Interviewer: We start with an antibody Fv against a muconolactone isomerase domain-containing protein from a Chlorobiota bacterium.

Target: MKCFMITVALPGTFTPEFSSLIPPQRAYINKLMGRGIVSTYTLSADRTKLWIIMFGEDMEEIEECLSKFPMQRYMDAEIDEVMFHNNAAHYVFPMSLN

Starting design: VH: QVQLQQSGAELVKPGASVKISCKASGYDFLSYTINWVKQRPGKGLEWIGQIRINNDIINYNGKFKGKATLTADKSSSTAYMQFSSLTSEDSAVYFCARAFLTTRRAMAYWGQGTTLTVSS VL: DIQMTQTTSSLSASLGDRVSISCRASQDINNYLNWYQQKPDGTVKLLIHYASSLRSGVPSRFSGSGFGTDYSLTITNLEQEDIATYFCQQSKSFPFTFGAGTKLEIK

Backbone model:
Amino acid sequence: MKCFMITVALPGTFTPEFSSLIPPQRAYINKLMGRGIVSTYTLSADRTKLWIIMFGEDMEEIEECLSKFPMQRYMDAEIDEVMFHNNAAHYVFPMSLN
Amino acid sequence: QVQLQQSGAELVKPGASVKISCKASGYDFLSYTINWVKQRPGKGLEWIGQIRINNDIINYNGKFKGKATLTADKSSSTAYMQFSSLTSEDSAVYFCARAFLTTRRAMAYWGQGTTLTVSS
Amino acid sequence: DIQMTQTTSSLSASLGDRVSISCRASQDINNYLNWYQQKPDGTVKLLIHYASSLRSGVPSRFSGSGFGTDYSLTITNLEQEDIATYFCQQSKSFPFTFGAGTKLEIK
Repeated sequence: MKCFMITVALPGTFTPEFSSLIPPQRAYINKLMGRGIVSTYTLSADRTKLWIIMFGEDMEEIEECLSKFPMQRYMDAEIDEVMFHNNAAHYVFPMSLN
Repeated sequence: QVQLQQSGAELVKPGASVKISCKASGYDFLSYTINWVKQRPGKGLEWIGQIRINNDIINYNGKFKGKATLTADKSSSTAYMQFSSLTSEDSAVYFCARAFLTTRRAMAYWGQGTTLTVSS
Repeated sequence: DIQMTQTTSSLSASLGDRVSISCRASQDINNYLNWYQQKPDGTVKLLIHYASSLRSGVPSRFSGSGFGTDYSLTITNLEQEDIATYFCQQSKSFPFTFGAGTKLEIK
């Protein structure tokens, strides 16, 4: 089991087609987080960058998982294997961000 | 199963133009790039360029800029490479290839190749 | 442009042998290095991507290693089907570039 950082570039402008994929994208990510496959899902303030931490056996498994994202044809991704990933036990953002 | 089916061999005269096709199946054509690679006997492999299907962004090897034109027809899931002003140095096998999902990843799936012969 | 050098143009080895094919980049390519096999019939297959990641379905006797500018492909327990030409290729930056290839023959 290996850990991967996925760095994603997203379109700067939202078309209706792109925007219609946001709810199913979030549902898919939440499902993967519930299964422990995704540990973080972080969107930049301008919504042009997305960072994902994923676990898998190899890069090809991660590529296959990315291919099932509802938004994947808009996602311009790079994948790096990482040595470790560590989270704080408790973390709170201001409510205005969520 | 991902498949890239290329058009058949071409025999053309110097100065002519040719258009080689690469029909994709078994995946979402809009989600990926198509790369083109040249192979002359004994010269190894040369990357010609790639086209990103969803937005038609094209990156050419400068050596082939002005010589090759990459296009795609989204409705038929077909990529094309057109050459102009052919010379004997353009005689080669030409491959299309689909990369993994990332923009700089390996070419995971290859067409069967199209032999182009330019002779007087 | 990043130049890729495979100094060995051909290798001859016996069945069951271990061989290594070297590939050097003219600048650091951060493991954006791929290995392809071209069979005598012209068929091209990806073996290894990102320097050491084995493509699904490729036998485990193939392995890749290296970092920075120096990379290698290792084949153990050579089999008859391994008769092919092996190319390295960098995918760090455009234009993508290939090594000249190393032809493997089995005596």

How does it sit?

Designer: Every structure and binding outcome here is computed, not measured. Numbering is sequential along each chain, and residues not marked heavy or light are the target's.

Heavy CDR-H1 and CDR-H2 meet helical Arg73, while heavy Arg52 forms a salt bridge with strand residue Asp76. CDR-H3 spans helical Glu60, Glu63 and Leu66 and strand residues Ala77 and Ile79. Light His49 and Tyr50 cover Met59, and light Arg55 pairs with Glu60.

Interviewer: Do heavy Tyr32Arg + Thr102Val and light Leu54Met + Arg55Leu reduce predicted binding?

Designer: Yes, they reduce it. No reliable pose emerges. Leucine cannot reproduce light Arg55's salt bridge to Glu60, a plausible cost, though the replacements cannot be judged separately.

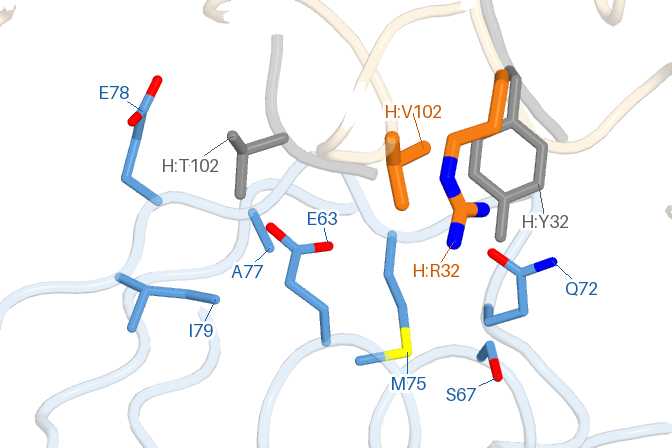
Heavy Thr102Val + Tyr32Arg overlaid on the earlier pose near target Ser67, Gln72, Ala77 and Ile79, with old side chains gray, new ones orange and target residues blue. Here and below, any dashes link polar atoms that lie close in one sampled model; the description keeps to bonds found in a majority of the models.

Interviewer: Is my colleague right that heavy Asn54Phe + Arg105Tyr should bind more poorly than the running best?

Designer: No, it is predicted to bind more strongly and becomes the running best. In CDR-H2, heavy Phe54 trades a hydrogen bond to Arg73's backbone for contact with Arg73 and Tyr74, both suitable partners for a ring. Heavy Tyr105 grazes Ala77 and Ile79, where arginine had no steady contact.

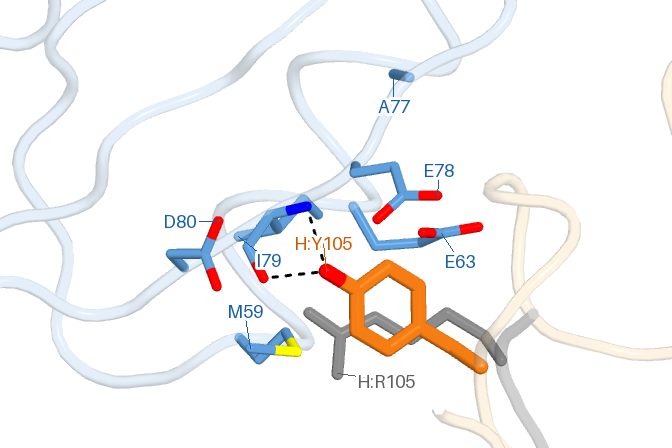
Heavy Arg105Tyr near target Ala77, Glu78 and Ile79.

Interviewer: Does it bind better with heavy Leu30Phe + Tyr105Val and light Tyr50Phe + Ser56Tyr?

Designer: No, far worse in prediction, with no dependable pose. Light Phe50 lacks the hydroxyl that can bond to Glu81's backbone. Heavy Leu30's fit against Arg73 and light Ser56's backbone bond to Glu60 may also suffer.

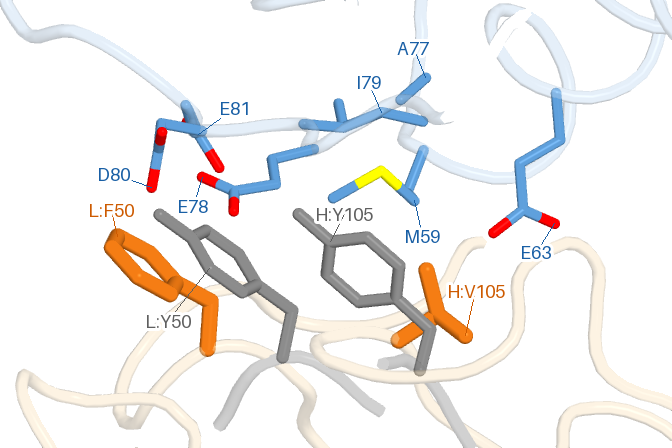
Light Tyr50Phe and heavy Tyr105Val near target Met59, Ile79 and Glu81.

Interviewer: What is your estimate for heavy Leu101Asp and light Tyr50Ile: do they strengthen, weaken or preserve binding?

Designer: They weaken it greatly, by this estimate, and the pose is uncertain. Heavy Leu101 in CDR-H3 lies against Glu63 and Leu66, where aspartate would probably meet repulsion and a greasy surface. Light Ile50 also gives up the ring covering Met59.

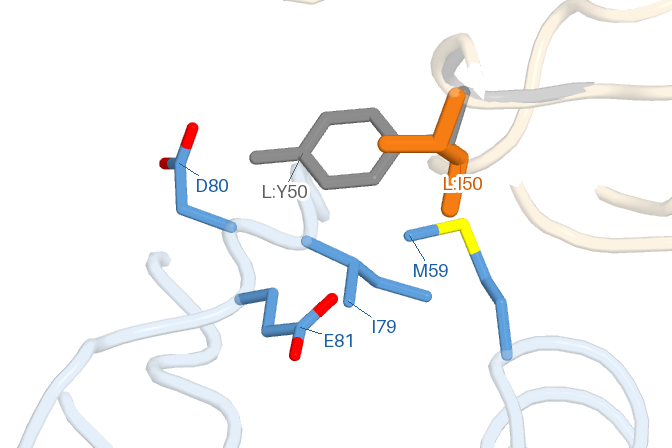
Light Tyr50Ile overlaid on the earlier pose near target Met59 and Glu81.

Interviewer: Would the variant with heavy Tyr32Val and light Arg55Asn bind less or more avidly than the running best?

Designer: Much less avidly, the prediction says, without a trustworthy pose. Heavy Tyr32 only skims Glu63 and Ser67, so I suspect the loss of light Arg55's charge opposite Glu60.

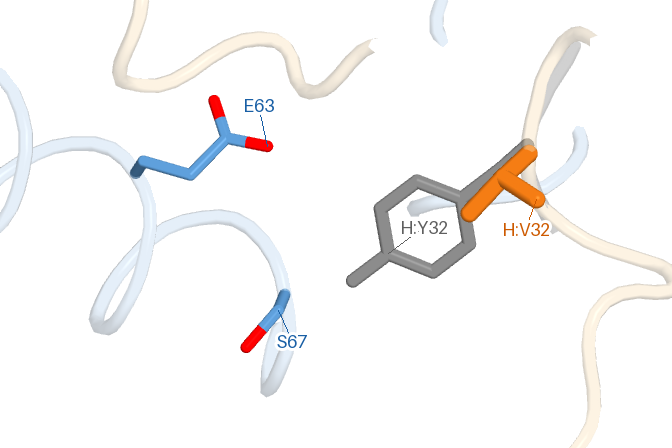
Heavy Tyr32Val overlaid on the earlier pose near target Glu63 and Ser67.

Interviewer: Is it a worse binder after heavy Thr33Arg + Thr102Ser?

Designer: No, it is predicted to bind far better, and both are kept. Heavy position 33 in CDR-H1, previously without a steady partner, forms a salt bridge with Asp76. Heavy Ser102 exchanges contact with Ala77 and Ile79 for a hydrogen bond to Ala77's backbone, and heavy Thr103 pairs backbone to backbone with Ala77. Charge matching and strand pairing could both contribute.

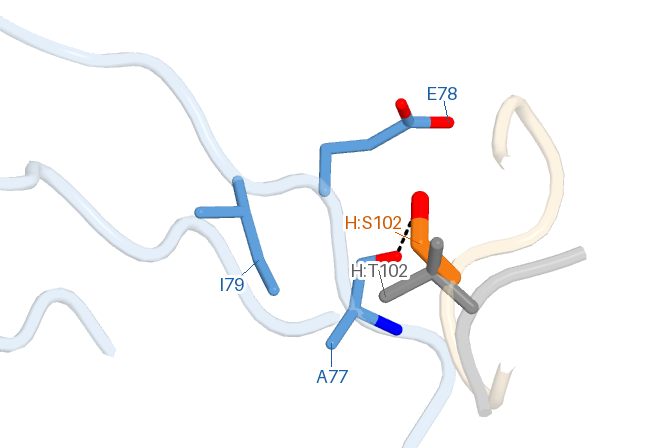
Heavy Thr102Ser beside target Ala77, Glu78 and Ile79.

Interviewer: Do heavy Ser31Thr + Phe100Arg + Thr103Val and light Tyr50Ile reduce binding?

Designer: Yes, predicted binding falls sharply. Heavy Arg100 gains salt bridges to Glu60 and Glu63, but light Arg55 loses its own. Heavy Thr31 drops the bond to Gln72, heavy Val103 leaves the strand for Met59, and light Ile50 hardly reaches Met59. The new charge pairs apparently cannot repay those losses.

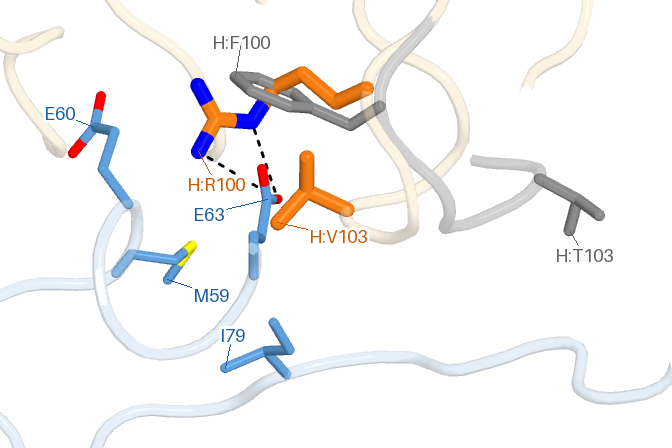
Heavy Thr103Val + Phe100Arg near target Met59, Glu60 and Glu63, with the old binder overlaid on the new pose.

Interviewer: My colleague expects heavy Leu101His + Ser102Met + Arg104Tyr + Tyr105Val to bind more poorly. Your opinion?

Designer: The prediction agrees, by a wide margin. Heavy Met102 reaches Leu66, Gln72 and Met75, but heavy His101 loses Leu66, heavy Tyr104 forfeits a salt bridge to Glu78, and heavy Val105 leaves Met59. The strand pairing and light Arg55's bridge also disappear, suggesting a badly seated CDR-H3.

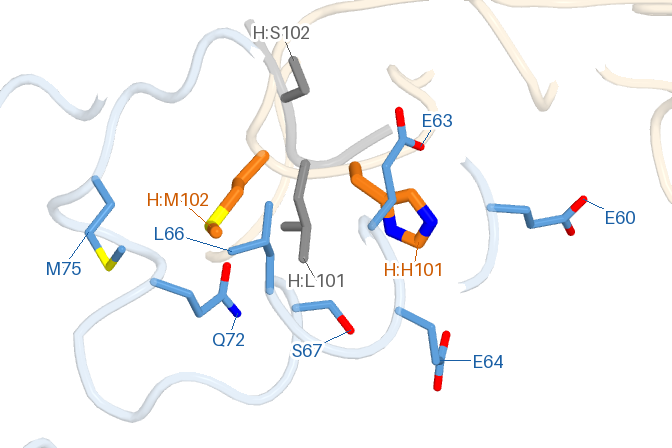
Heavy Ser102Met + Leu101His near target Glu63, Leu66 and Met75, with the old binder overlaid on the new pose.

Interviewer: Does it bind better with heavy Arg33Asp + Ile58Thr + Tyr105Arg and light Lys92Arg?

Designer: No, far worse, as modelled. Heavy Asp33 loses the bridge to Asp76 and may repel it. Heavy Arg105 trades Met59 for a bridge to Glu78, while the other two positions have no steady contact before or after.

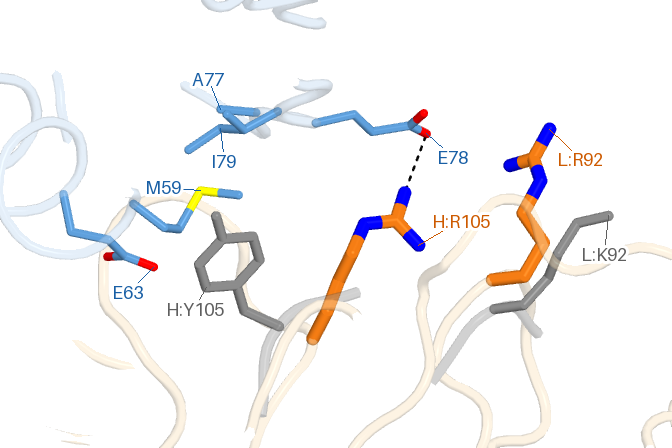
Heavy Tyr105Arg and light Lys92Arg with target Met59 and Glu78.

Interviewer: Would you estimate that heavy Ser31Asn + Arg52Lys + Phe100Met + Arg104His strengthens, weakens or preserves binding?

Designer: It strengthens it, by this estimate, giving a new running best. Heavy position 31 moves its hydrogen bond from Gln72 to Arg73, and heavy Lys52 retains the Asp76 bridge. Heavy Met100 keeps Glu63 but leaves Glu60, and heavy His104 touches Glu78 without a salt bridge. These contacts do not readily explain the gain.

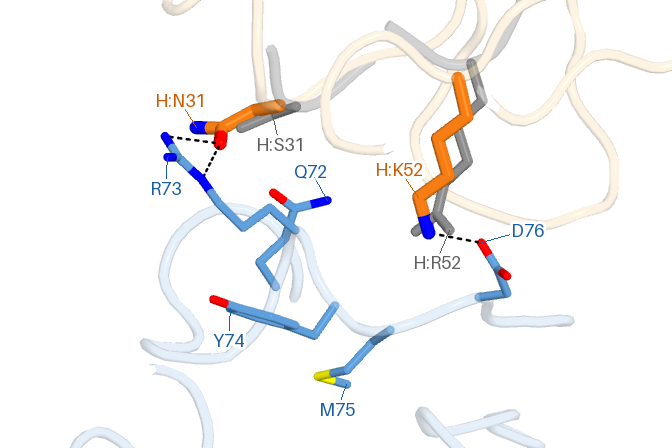
Heavy Arg52Lys + Ser31Asn near target Gln72, Arg73 and Asp76.

Interviewer: Would heavy Asn31Ile + Lys52Arg + Ser102Thr + Tyr105Arg bind less or more avidly?

Designer: Far less avidly, by prediction. Heavy Arg52 still pairs with Asp76, and heavy Thr102 and Arg105 add strand contacts. However, nonpolar heavy Ile31 cannot keep the side-chain bond to Arg73, heavy Leu30 leaves Arg73, and heavy Thr103 unpairs from Ala77. Those losses may dominate.

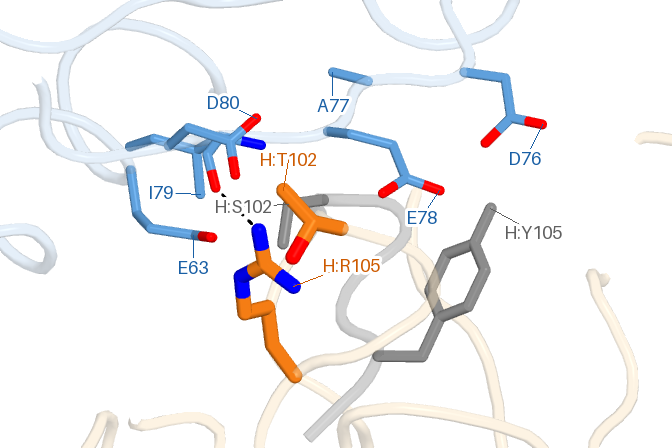
Heavy Ser102Thr + Tyr105Arg near target Ala77, Glu78 and Ile79.

Interviewer: Is it a worse binder after heavy Asp56Gly + Thr103Ser and light Asn30Ser + Asn31Lys?

Designer: No, it is predicted to bind better, and all four carry forward. Light position 31 in CDR-L1, previously unengaged, forms a salt bridge with Glu81. Heavy Ser103 gives up the Ala77 pairing, so that is apparently dispensable, while heavy Ser102 shifts to Met59 and heavy Lys52 bonds to the backbone of Arg73 and Met75. Heavy Gly56 and light Ser30 make no steady contact.

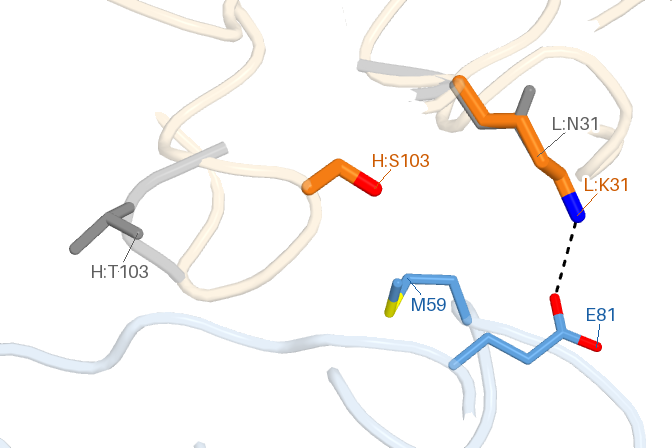
Heavy Thr103Ser and light Asn31Lys near target Met59 and Glu81, with the old binder overlaid on the new pose.

Interviewer: Does heavy Tyr32Arg + Arg33Phe reduce binding?

Designer: Yes, steeply, in the prediction. Heavy Arg32 merely brushes Glu63, and uncharged heavy Phe33 loses Asp76. The pose shifts and heavy Asn31 loses its bond to Arg73. This again suggests that Asp76 favors a positive partner at heavy 33.

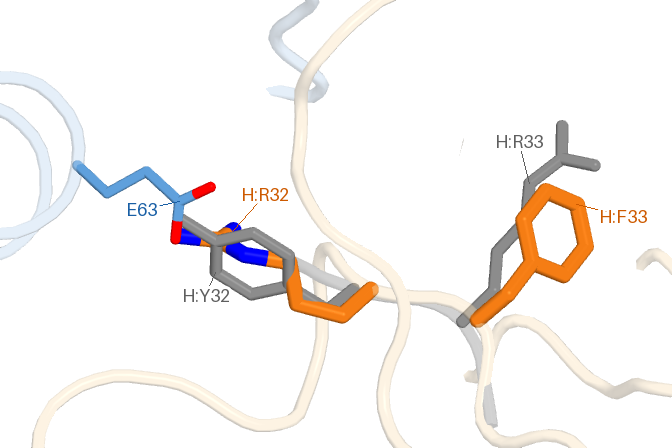
Heavy Tyr32Arg + Arg33Phe with target Glu63, the old binder overlaid on the new pose.

Interviewer: Is my colleague right that heavy Phe54Ala with light Arg55Thr should bind more poorly?

Designer: Yes, much more poorly, according to the model. Heavy Ala54 touches Arg73 but no longer reaches Tyr74, and light Thr55 cannot form the Glu60 salt bridge. Either could be responsible.

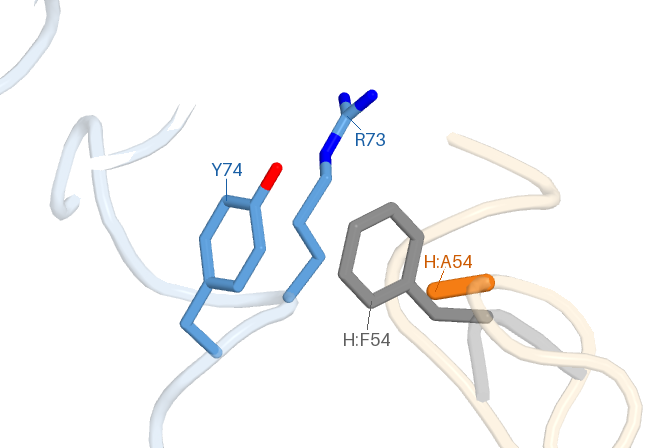
Heavy Phe54Ala beside target Arg73 and Tyr74.

Interviewer: Does it bind better with heavy Phe54Glu and light Ser52Ala + Ser53Asp + Leu54Thr?

Designer: No, predicted binding is about the same, so the running best stands. Heavy Glu54 still lies against Arg73 and Tyr74, suggesting that a ring is optional. Light Asp53 bonds to Met59's backbone but approaches like-charged Asp58, effects that may cancel. The other two positions have little contact before or after.

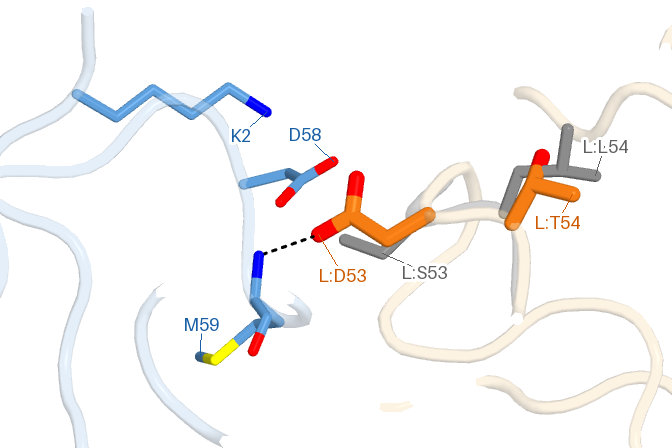
Light Ser53Asp + Leu54Thr near target Lys2, Asp58 and Met59.

Interviewer: By your estimate, does heavy Asn31Leu + Phe54Leu strengthen, weaken or preserve binding?

Designer: It weakens it greatly, by this estimate. Heavy Leu31 loses the bonds to Gln72 and Arg73 and settles against Ser67, while heavy Leu54 leaves Arg73 and Tyr74 for Asp76. The pose shifts, breaking the salt bridges of heavy Asp28 and Arg33. The hold around Arg73 seems to position the binder.

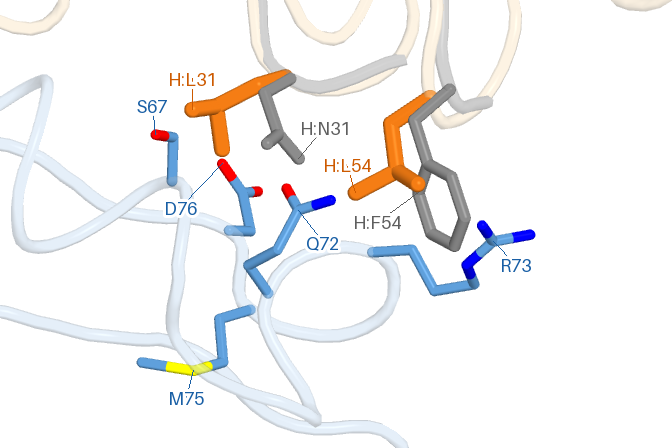
Heavy Asn31Leu + Phe54Leu near target Ser67, Arg73 and Asp76, with the old binder overlaid on the new pose.

Interviewer: Which design is best overall?

Designer: The one from the trial introducing light Lys31. It has a confident modelled interface and is predicted to bind far better than the start.

Final design: VH: QVQLQQSGAELVKPGASVKISCKASGYDFLNYRINWVKQRPGKGLEWIGQIKIFNGIINYNGKFKGKATLTADKSSSTAYMQFSSLTSEDSAVYFCARAMLSSHYAMAYWGQGTTLTVSS VL: DIQMTQTTSSLSASLGDRVSISCRASQDISKYLNWYQQKPDGTVKLLIHYASSLRSGVPSRFSGSGFGTDYSLTITNLEQEDIATYFCQQSKSFPFTFGAGTKLEIK

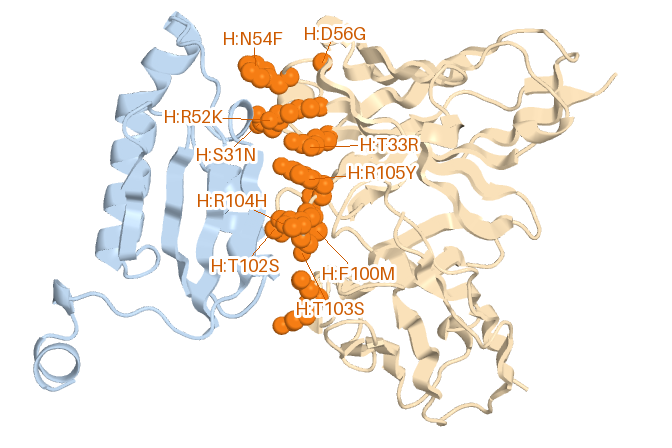
The final complex, with the target pale blue, the binder pale orange and side chains differing from the start as orange spheres.

Interviewer: What does this target want from a binder?

Designer: The predictions favor positive side chains facing its acids: heavy Arg33 and Lys52 at Asp76, light Arg55 at Glu60 and light Lys31 at Glu81. Around Arg73 they favor acidic heavy Asp28, nonpolar heavy Leu30, hydrogen-bonding heavy Asn31, and a heavy 54 side chain that also reaches Tyr74, as phenylalanine and glutamate do. Heavy Met100, Leu101 and small, polar Ser102 fit the helix around Glu63, while light His49 and Tyr50 cover Met59.

They disfavor designs that remove the charge at heavy 33 or light 55, replace light Tyr50, or put polar residues at heavy 101 or greasy ones at heavy 31. Extra salt bridges are not expected to help reliably when established contacts are lost. Since replacements always come in groups, each preference remains an inference.